The target is the ParB N-terminal domain-containing protein from Bacilli.

Target sequence: MNIRIIPIGQINAAAYNPRVDLQPGDVEYEKLKQSIETFGYIDPIIWNERTGNMVDGHQRYKIMVNELGHTDLAVSVVDLDDQQERLLNLALDKVSGRWDDEALYRLLDDL

Starting minibinder sequence: LEEELKKLTLEMFKEYFQMQDEVHENPKLSNAEKYERILKIIESVVDLIKLYKRLKKMIRAANQ

This is the structural model for those sequences.
Amino acid sequence: MNIRIIPIGQINAAAYNPRVDLQPGDVEYEKLKQSIETFGYIDPIIWNERTGNMVDGHQRYKIMVNELGHTDLAVSVVDLDDQQERLLNLALDKVSGRWDDEALYRLLDDL
Amino acid sequence: LEEELKKLTLEMFKEYFQMQDEVHENPKLSNAEKYERILKIIESVVDLIKLYKRLKKMIRAANQ
């Protein structure tokens, strides 16, 4: 998987809503911000070069861009069609204790 | 055959999800080691998605 540094203007961060949209002041948001500041870039931001969409890493993107002022980001590049991209987003979603088997099953049918 | 492929693919997604959790929870891994292992798991998930689509297409062509 290729890593590329790209300007934030090439990243469509709105394509997928996170299941929990963390805000400044939330405990989980502040823990993630401290992790980024202390340890640097731990989890990859996943970007689909075919669509320009960010597939995973939305909370990290929000902190790095909106609070920390980054204008370029290192992203992990994938090349997927629209249906494969949706499947990747759903497969990578880390909802504690629950994985949406029905949504994944339906996407596998449609692919 | 197609239904069996779909079930297998779902089980493999669950295994990759569990592997990610195990990486994040492993106190013996540095942050750099966690990052590398997570990238490899995600690469495997991407490869699985591409393989599934290819195999599904082959199964449907064989049934024509």

Every structure and binding effect we discuss is a computed prediction, and none is an experimental measurement.

Consider F17->N, in the binder's first helix. Relative to the starting design, predicted affinity is raised. The phenylalanine lies against the target's K94 and W99, while the smaller asparagine keeps only W99. Losing a contact does not explain a gain, though a polar side chain may be more comfortable near the charged K94. This design becomes the incumbent, the one we build on.

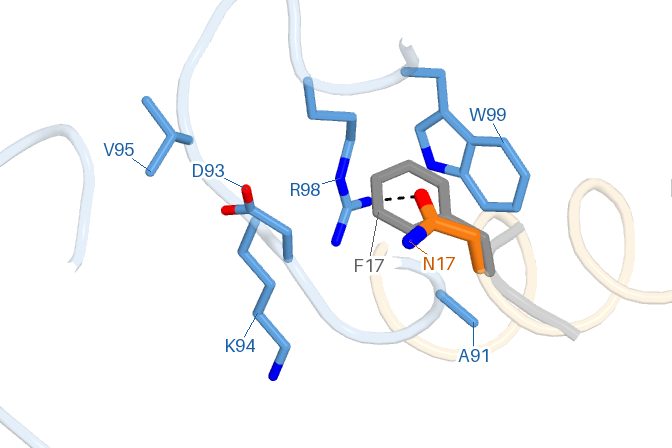
F17->N near target K94 and W99, with the old side chain in gray, the new one in orange and target residues in blue. Dashes in these pictures mark polar contacts in a single prediction; some don't hold up in repeat predictions, and the text doesn't count them.

Against the target, the H24->R + Y52->T design is predicted to perform better than the incumbent. On the first helix, histidine's hydrogen bonds to target D43 and K94 give way to an arginine salt bridge with D43. On the second, threonine stays against target L111 but gives up tyrosine's packing and backbone hydrogen bond with L108. Binder F13 also gains target L104, and binder K53 gains L111. The new charge pair may help, but neither replacement is tested alone. We carry both forward.

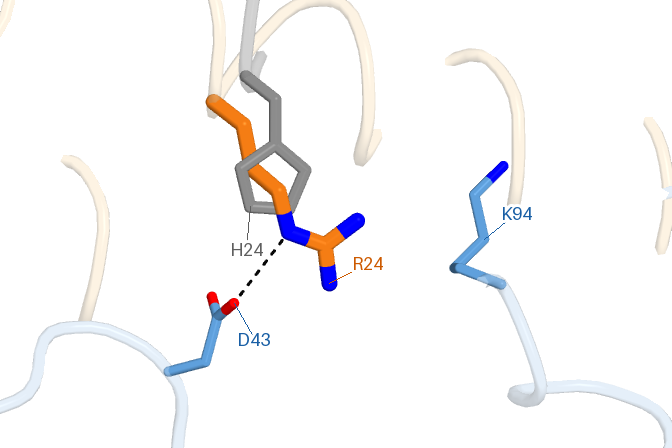
H24->R beside target D43 and K94.

Under F13->L, modelled affinity moves sharply downward. The ring on the first helix sits among the target's L87, A91, L104 and L108, and with leucine no reliable bound arrangement emerges. Since leucine is hydrophobic too, we can infer that this patch needs the ring's size or flat shape. We keep F13.

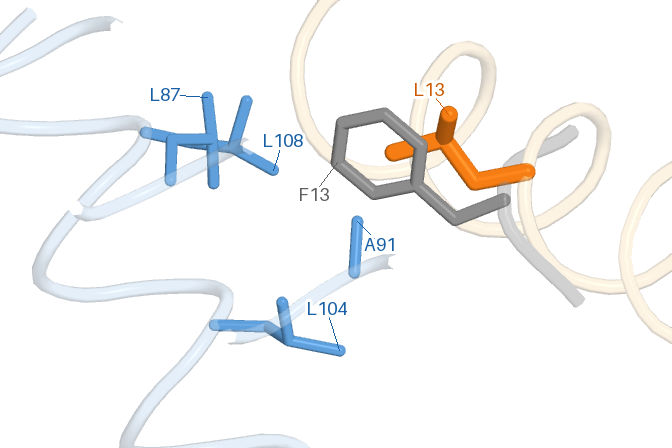
F13->L, overlaid on the earlier pose, among target L87, A91, L104 and L108.

For V46->L + K56->M, predicted binding is much lower. On the incumbent's second helix, V46 rests against target L88, and K56 hydrogen-bonds to the target backbone at L108 and D109. The new design cannot be placed with confidence. Leucine might crowd a snug site, and methionine cannot donate those hydrogen bonds, but we cannot separate the effects. Both are dropped.

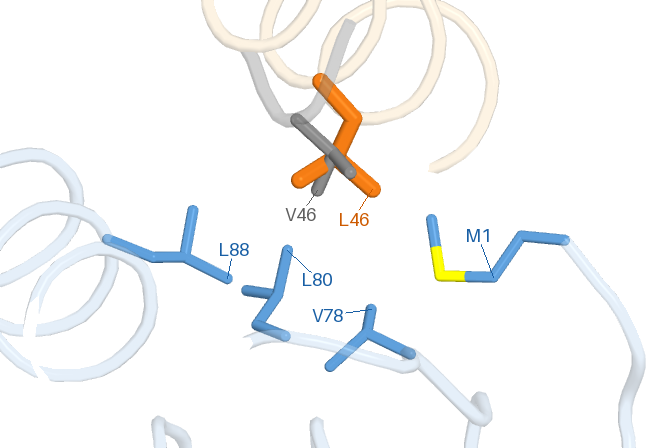
V46->L, overlaid on the earlier pose, with target M1, V78, L80 and L88.

In the K34->P + Y35->A + K53->D design, the computed interaction is greatly weakened. No dependable complex appears, and each replacement is a suspect. Proline could distort the second helix where K34 grazes target I42. Alanine removes a ring that covers target I42, D43 and P44. Aspartate puts a negative charge where lysine pairs with the target's acidic D81. The incumbent stands.

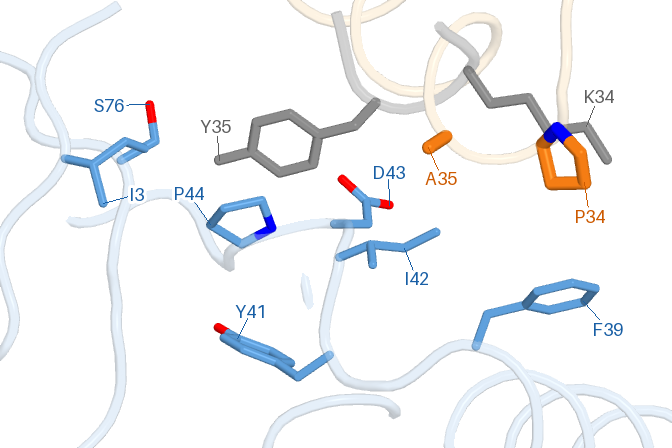
Y35->A and K34->P near target Y41, I42, D43 and P44.

Consider K14->R + D21->E + K56->L. Relative to the incumbent, predicted affinity is raised. Arginine keeps the salt bridge to target D101 and also lies against W99, a pairing that suits its flat, charged tip. Binder position 21 loses its salt bridge to target K94 and finds no lasting partner. Leucine at 56 trades hydrogen bonds to the target backbone for nonpolar contact with L111. Elsewhere, binder V46 gains target V78, and binder F13 loses target L108. We cannot divide the credit here, and all three replacements go forward.

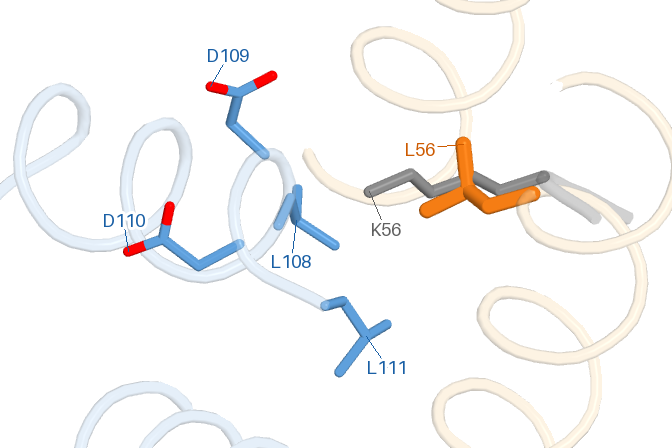
K56->L beside target L108, D109, D110 and L111.

Against the target, the K53->Q design is expected to perform on par with the incumbent. The salt bridge to target D81 gives way to hydrogen bonds with D81, Q84 and the backbone of L111, while packing against Q84 and L111 persists. A neutral polar group can apparently stand in for the charge. With no clear gain, K53 stays.

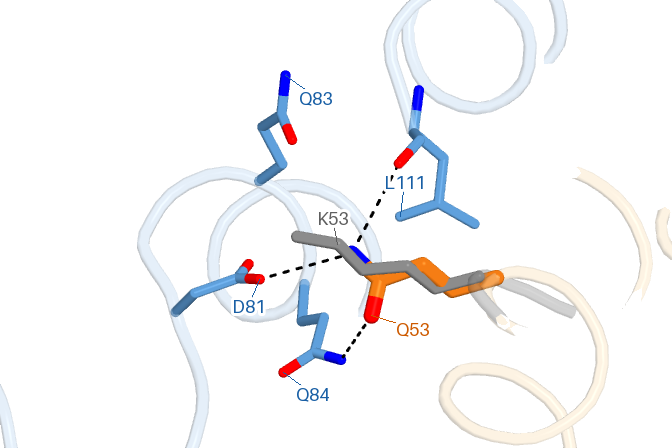
K53->Q among target D81, Q83, Q84 and L111.

Under E2->L + K6->A, computed affinity moves steeply downward. At the start of the first helix, leucine removes a negative charge near target D109 and touches L108 and D109. Alanine contacts target L104 and Y105, but lacks lysine's salt bridge to D109 and its reach to L108. Binder T9 loses L108 as well. Shortening the lysine plausibly costs more than leucine returns, although neither replacement is isolated. We keep neither.

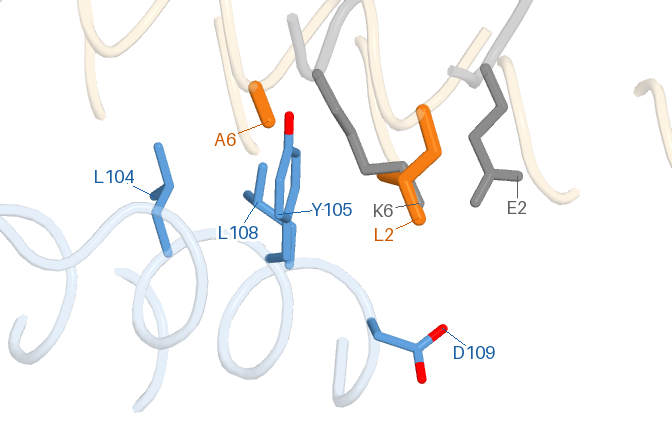
K6->A and E2->L with target L104, Y105, L108 and D109.

For K34->N, predicted binding is far lower. The incumbent's lysine leans on target I42, and the asparagine design has no trustworthy placement. That contact hardly explains so large an effect, though asparagine's weaker preference for helices may contribute. K34 remains.

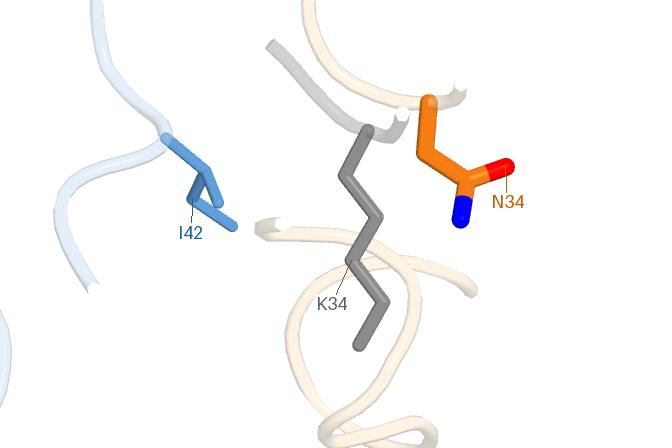
K34->N, overlaid on the earlier pose, beside target I42.

In the I42->F design, the modelled interaction is severely weakened. The binder's own I42, midway along the second helix, nestles among target M1, P44, I46 and L92. Phenylalanine instead meets target L80, L87, L88 and W99 as the binder shifts, and binder K6 loses target Y105 and L108. The ring seems too bulky for the original pocket, so we retain isoleucine.

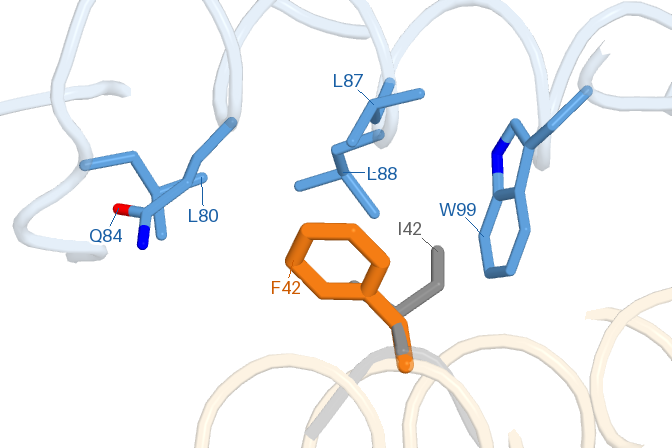
Binder I42->F, with the old binder overlaid on the new pose, among target L80, L87, L88 and W99.

Consider N17->D + R24->I. Relative to the incumbent, predicted affinity is greatly lowered, and the binder's position becomes uncertain. Aspartate introduces a charge where neutral N17 touches target W99. Isoleucine cannot make the salt bridge to target D43 formed by R24, which also lies along target I42 and K94. Either replacement could be responsible, and both are discarded.

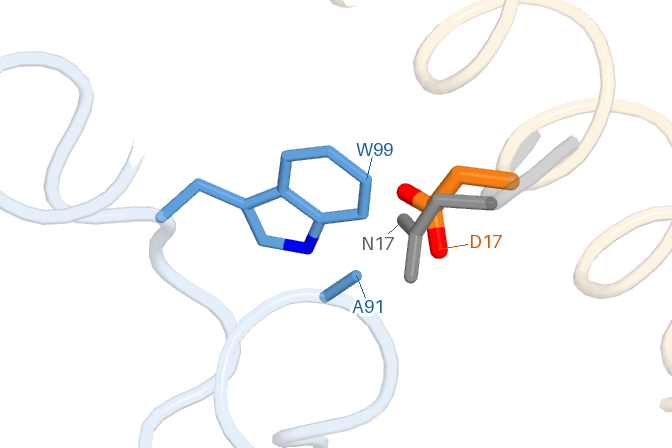
N17->D, overlaid on the earlier pose, near target A91 and W99.

Against the target, the K53->I + R60->N design is predicted to perform far worse than the incumbent. Isoleucine touches target Q83, Q84, L87 and L111, but offers D81 no polar partner. Near the binder's end, asparagine loses arginine's hydrogen bond to the backbone of target D109. Since glutamine is tolerated at 53, losing that charge alone is an unlikely explanation, whereas losing polar bonding at either site could matter. The incumbent holds.

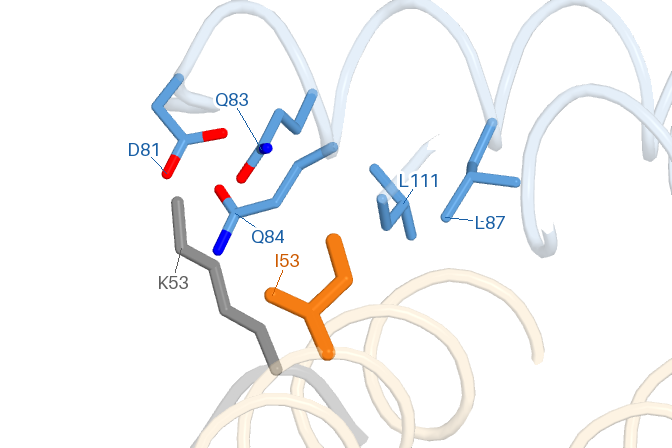
K53->I among target D81, Q83, Q84, L87 and L111.

Under L10->I + T52->I, expected affinity hardly moves. Binder position 10 keeps target L104 and exchanges D101 for Y105 and L108. At binder position 52, where threonine rests on target L111, isoleucine only brushes L108 and L111. These sites may tolerate modest reshaping, or the effects may cancel. Neither replacement is adopted.

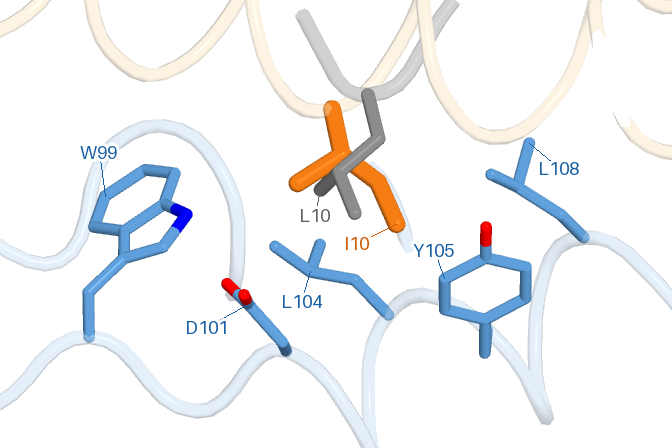
L10->I with target D101, L104, Y105 and L108.

For K6->Y + Y35->I + K53->Q, computed binding is much lower. Tyrosine at 6 retains target Y105 and L108 but loses the salt bridge to D109. The binder shifts, with position 35 leaving target Y41, I42 and P44 for I46, and position 53 keeping only L111. Because K53->Q alone makes little difference, suspicion falls on the other two replacements. None goes forward.

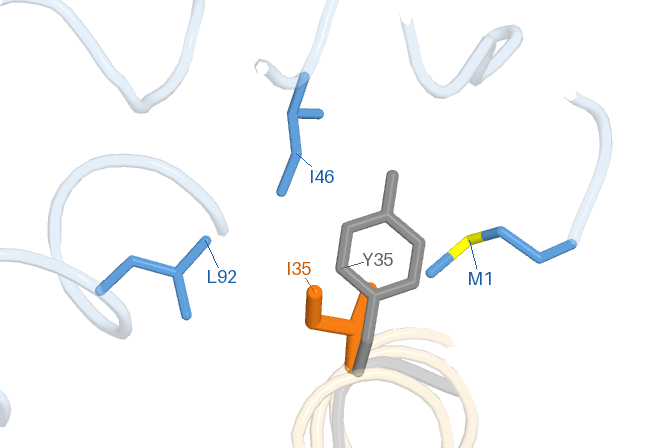
Y35->I, with the old binder overlaid on the new pose, near target M1, I46 and L92.

In the L39->H design, the predicted interaction is roughly preserved. Histidine keeps leucine's contacts with target M1 and P44, reaches I3 and hydrogen-bonds to S76, while binder V45 loses target L88. Perhaps the new bond only repays the cost of taking a polar ring out of water. We stay with L39.

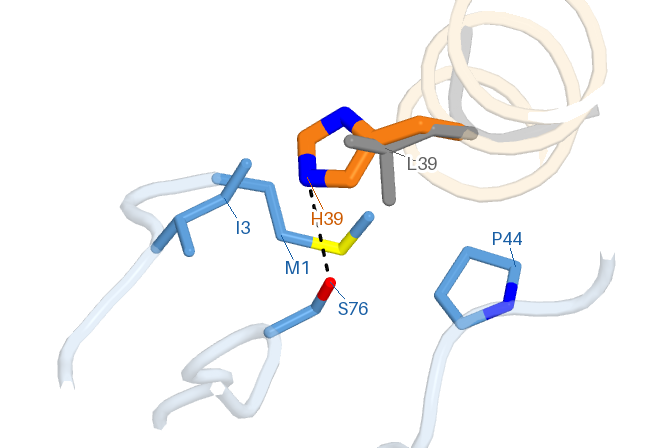
L39->H among target M1, I3, P44 and S76.

Consider I38->T + L56->G. Relative to the incumbent, modelled affinity is sharply lowered, and no convincing complex forms. Threonine brings a smaller, polar group to where I38 meets target I42 and P44. Glycine removes the side chain that touches target L111 and may loosen the second helix. Either loss of nonpolar surface could hurt, and both replacements are set aside.

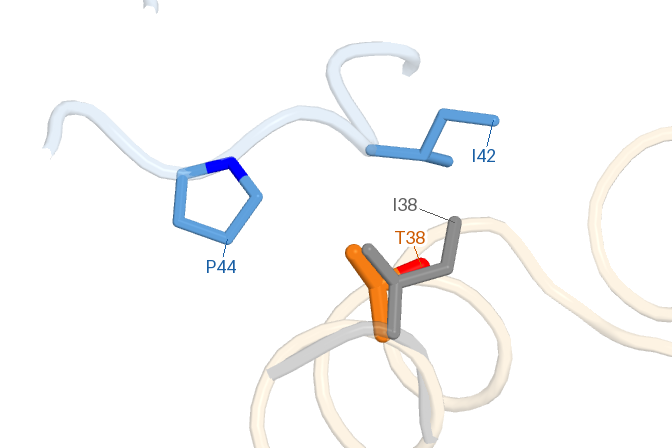
I38->T, overlaid on the earlier pose, beside target I42 and P44.

Against the target, the E3->N + R14->K design is expected to perform far worse than the incumbent. Binder E3 hydrogen-bonds to target Y105, and binder R14 engages target W99 and D101. With both side chains shortened, the binder finds no well-defined seat. This pair alone cannot tell us which matters, and we keep neither replacement.

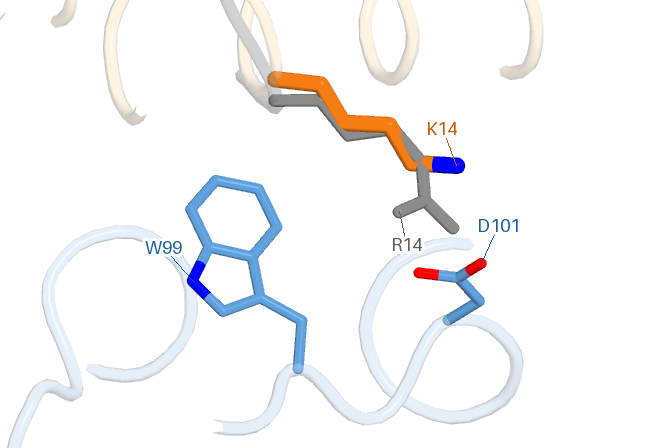
R14->K from the paired design, overlaid on the earlier pose, with target W99 and D101.

Under R14->K alone, predicted affinity moves far downward, again without a reliable placement. This replacement is therefore enough to account for the previous loss. Lysine retains the charge that suits target D101, so arginine's reach or its flat contact with W99 is probably what counts. Earlier incumbents do form modelled complexes with K14, which suggests that the need depends on context, perhaps on the accompanying replacements at binder positions 21 and 56. R14 stays.

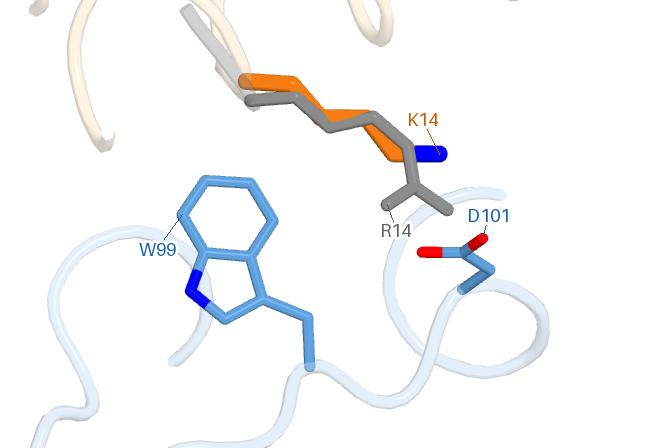
R14->K alone, overlaid on the earlier pose, with target W99 and D101.

The best design overall carries K14->R + F17->N + D21->E + H24->R + Y52->T + K56->L. It is predicted to bind far better than the start, and its interface is modelled with confidence.

Final sequence: LEEELKKLTLEMFREYNQMQEEVRENPKLSNAEKYERILKIIESVVDLIKLTKRLLKMIRAANQ

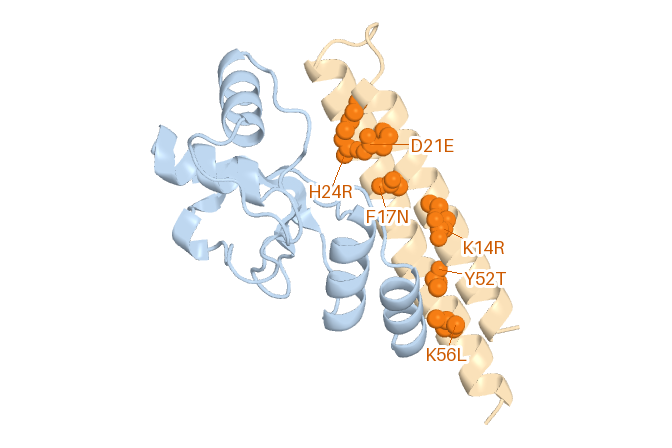
The whole final complex, with the target in pale blue, the binder in pale orange and side chains that differ from the start as orange spheres.

So what does this target want? On the binder's first helix, the predictions favor phenylalanine at 13 against the target's L87, A91, W99 and L104, arginine at 14 spanning W99 and D101, and asparagine over phenylalanine at 17. Single replacements support each choice. Combined replacements suggest, less firmly, keeping lysine at 6 and arginine at 24 opposite target D109 and D43.

On the second helix, the predictions favor isoleucine at 42 in the pocket of target M1, P44, I46 and L92, and lysine at 34 beside target I42. With less direct support, they favor tyrosine at 35 and isoleucine at 38 over target I42 and P44, a compact valine at 46, and leucine at 56 against target L111. Binder position 53 accepts lysine or glutamine as a polar partner for target D81, and positions 10, 39 and 52 show some latitude.

The predictions argue against enlarging the binder's I42 to a ring, shrinking F13, or swapping R14 for lysine on the strength of charge alone. They also suggest caution about stripping polar partners from the target's aspartates or putting proline or glycine into the second helix.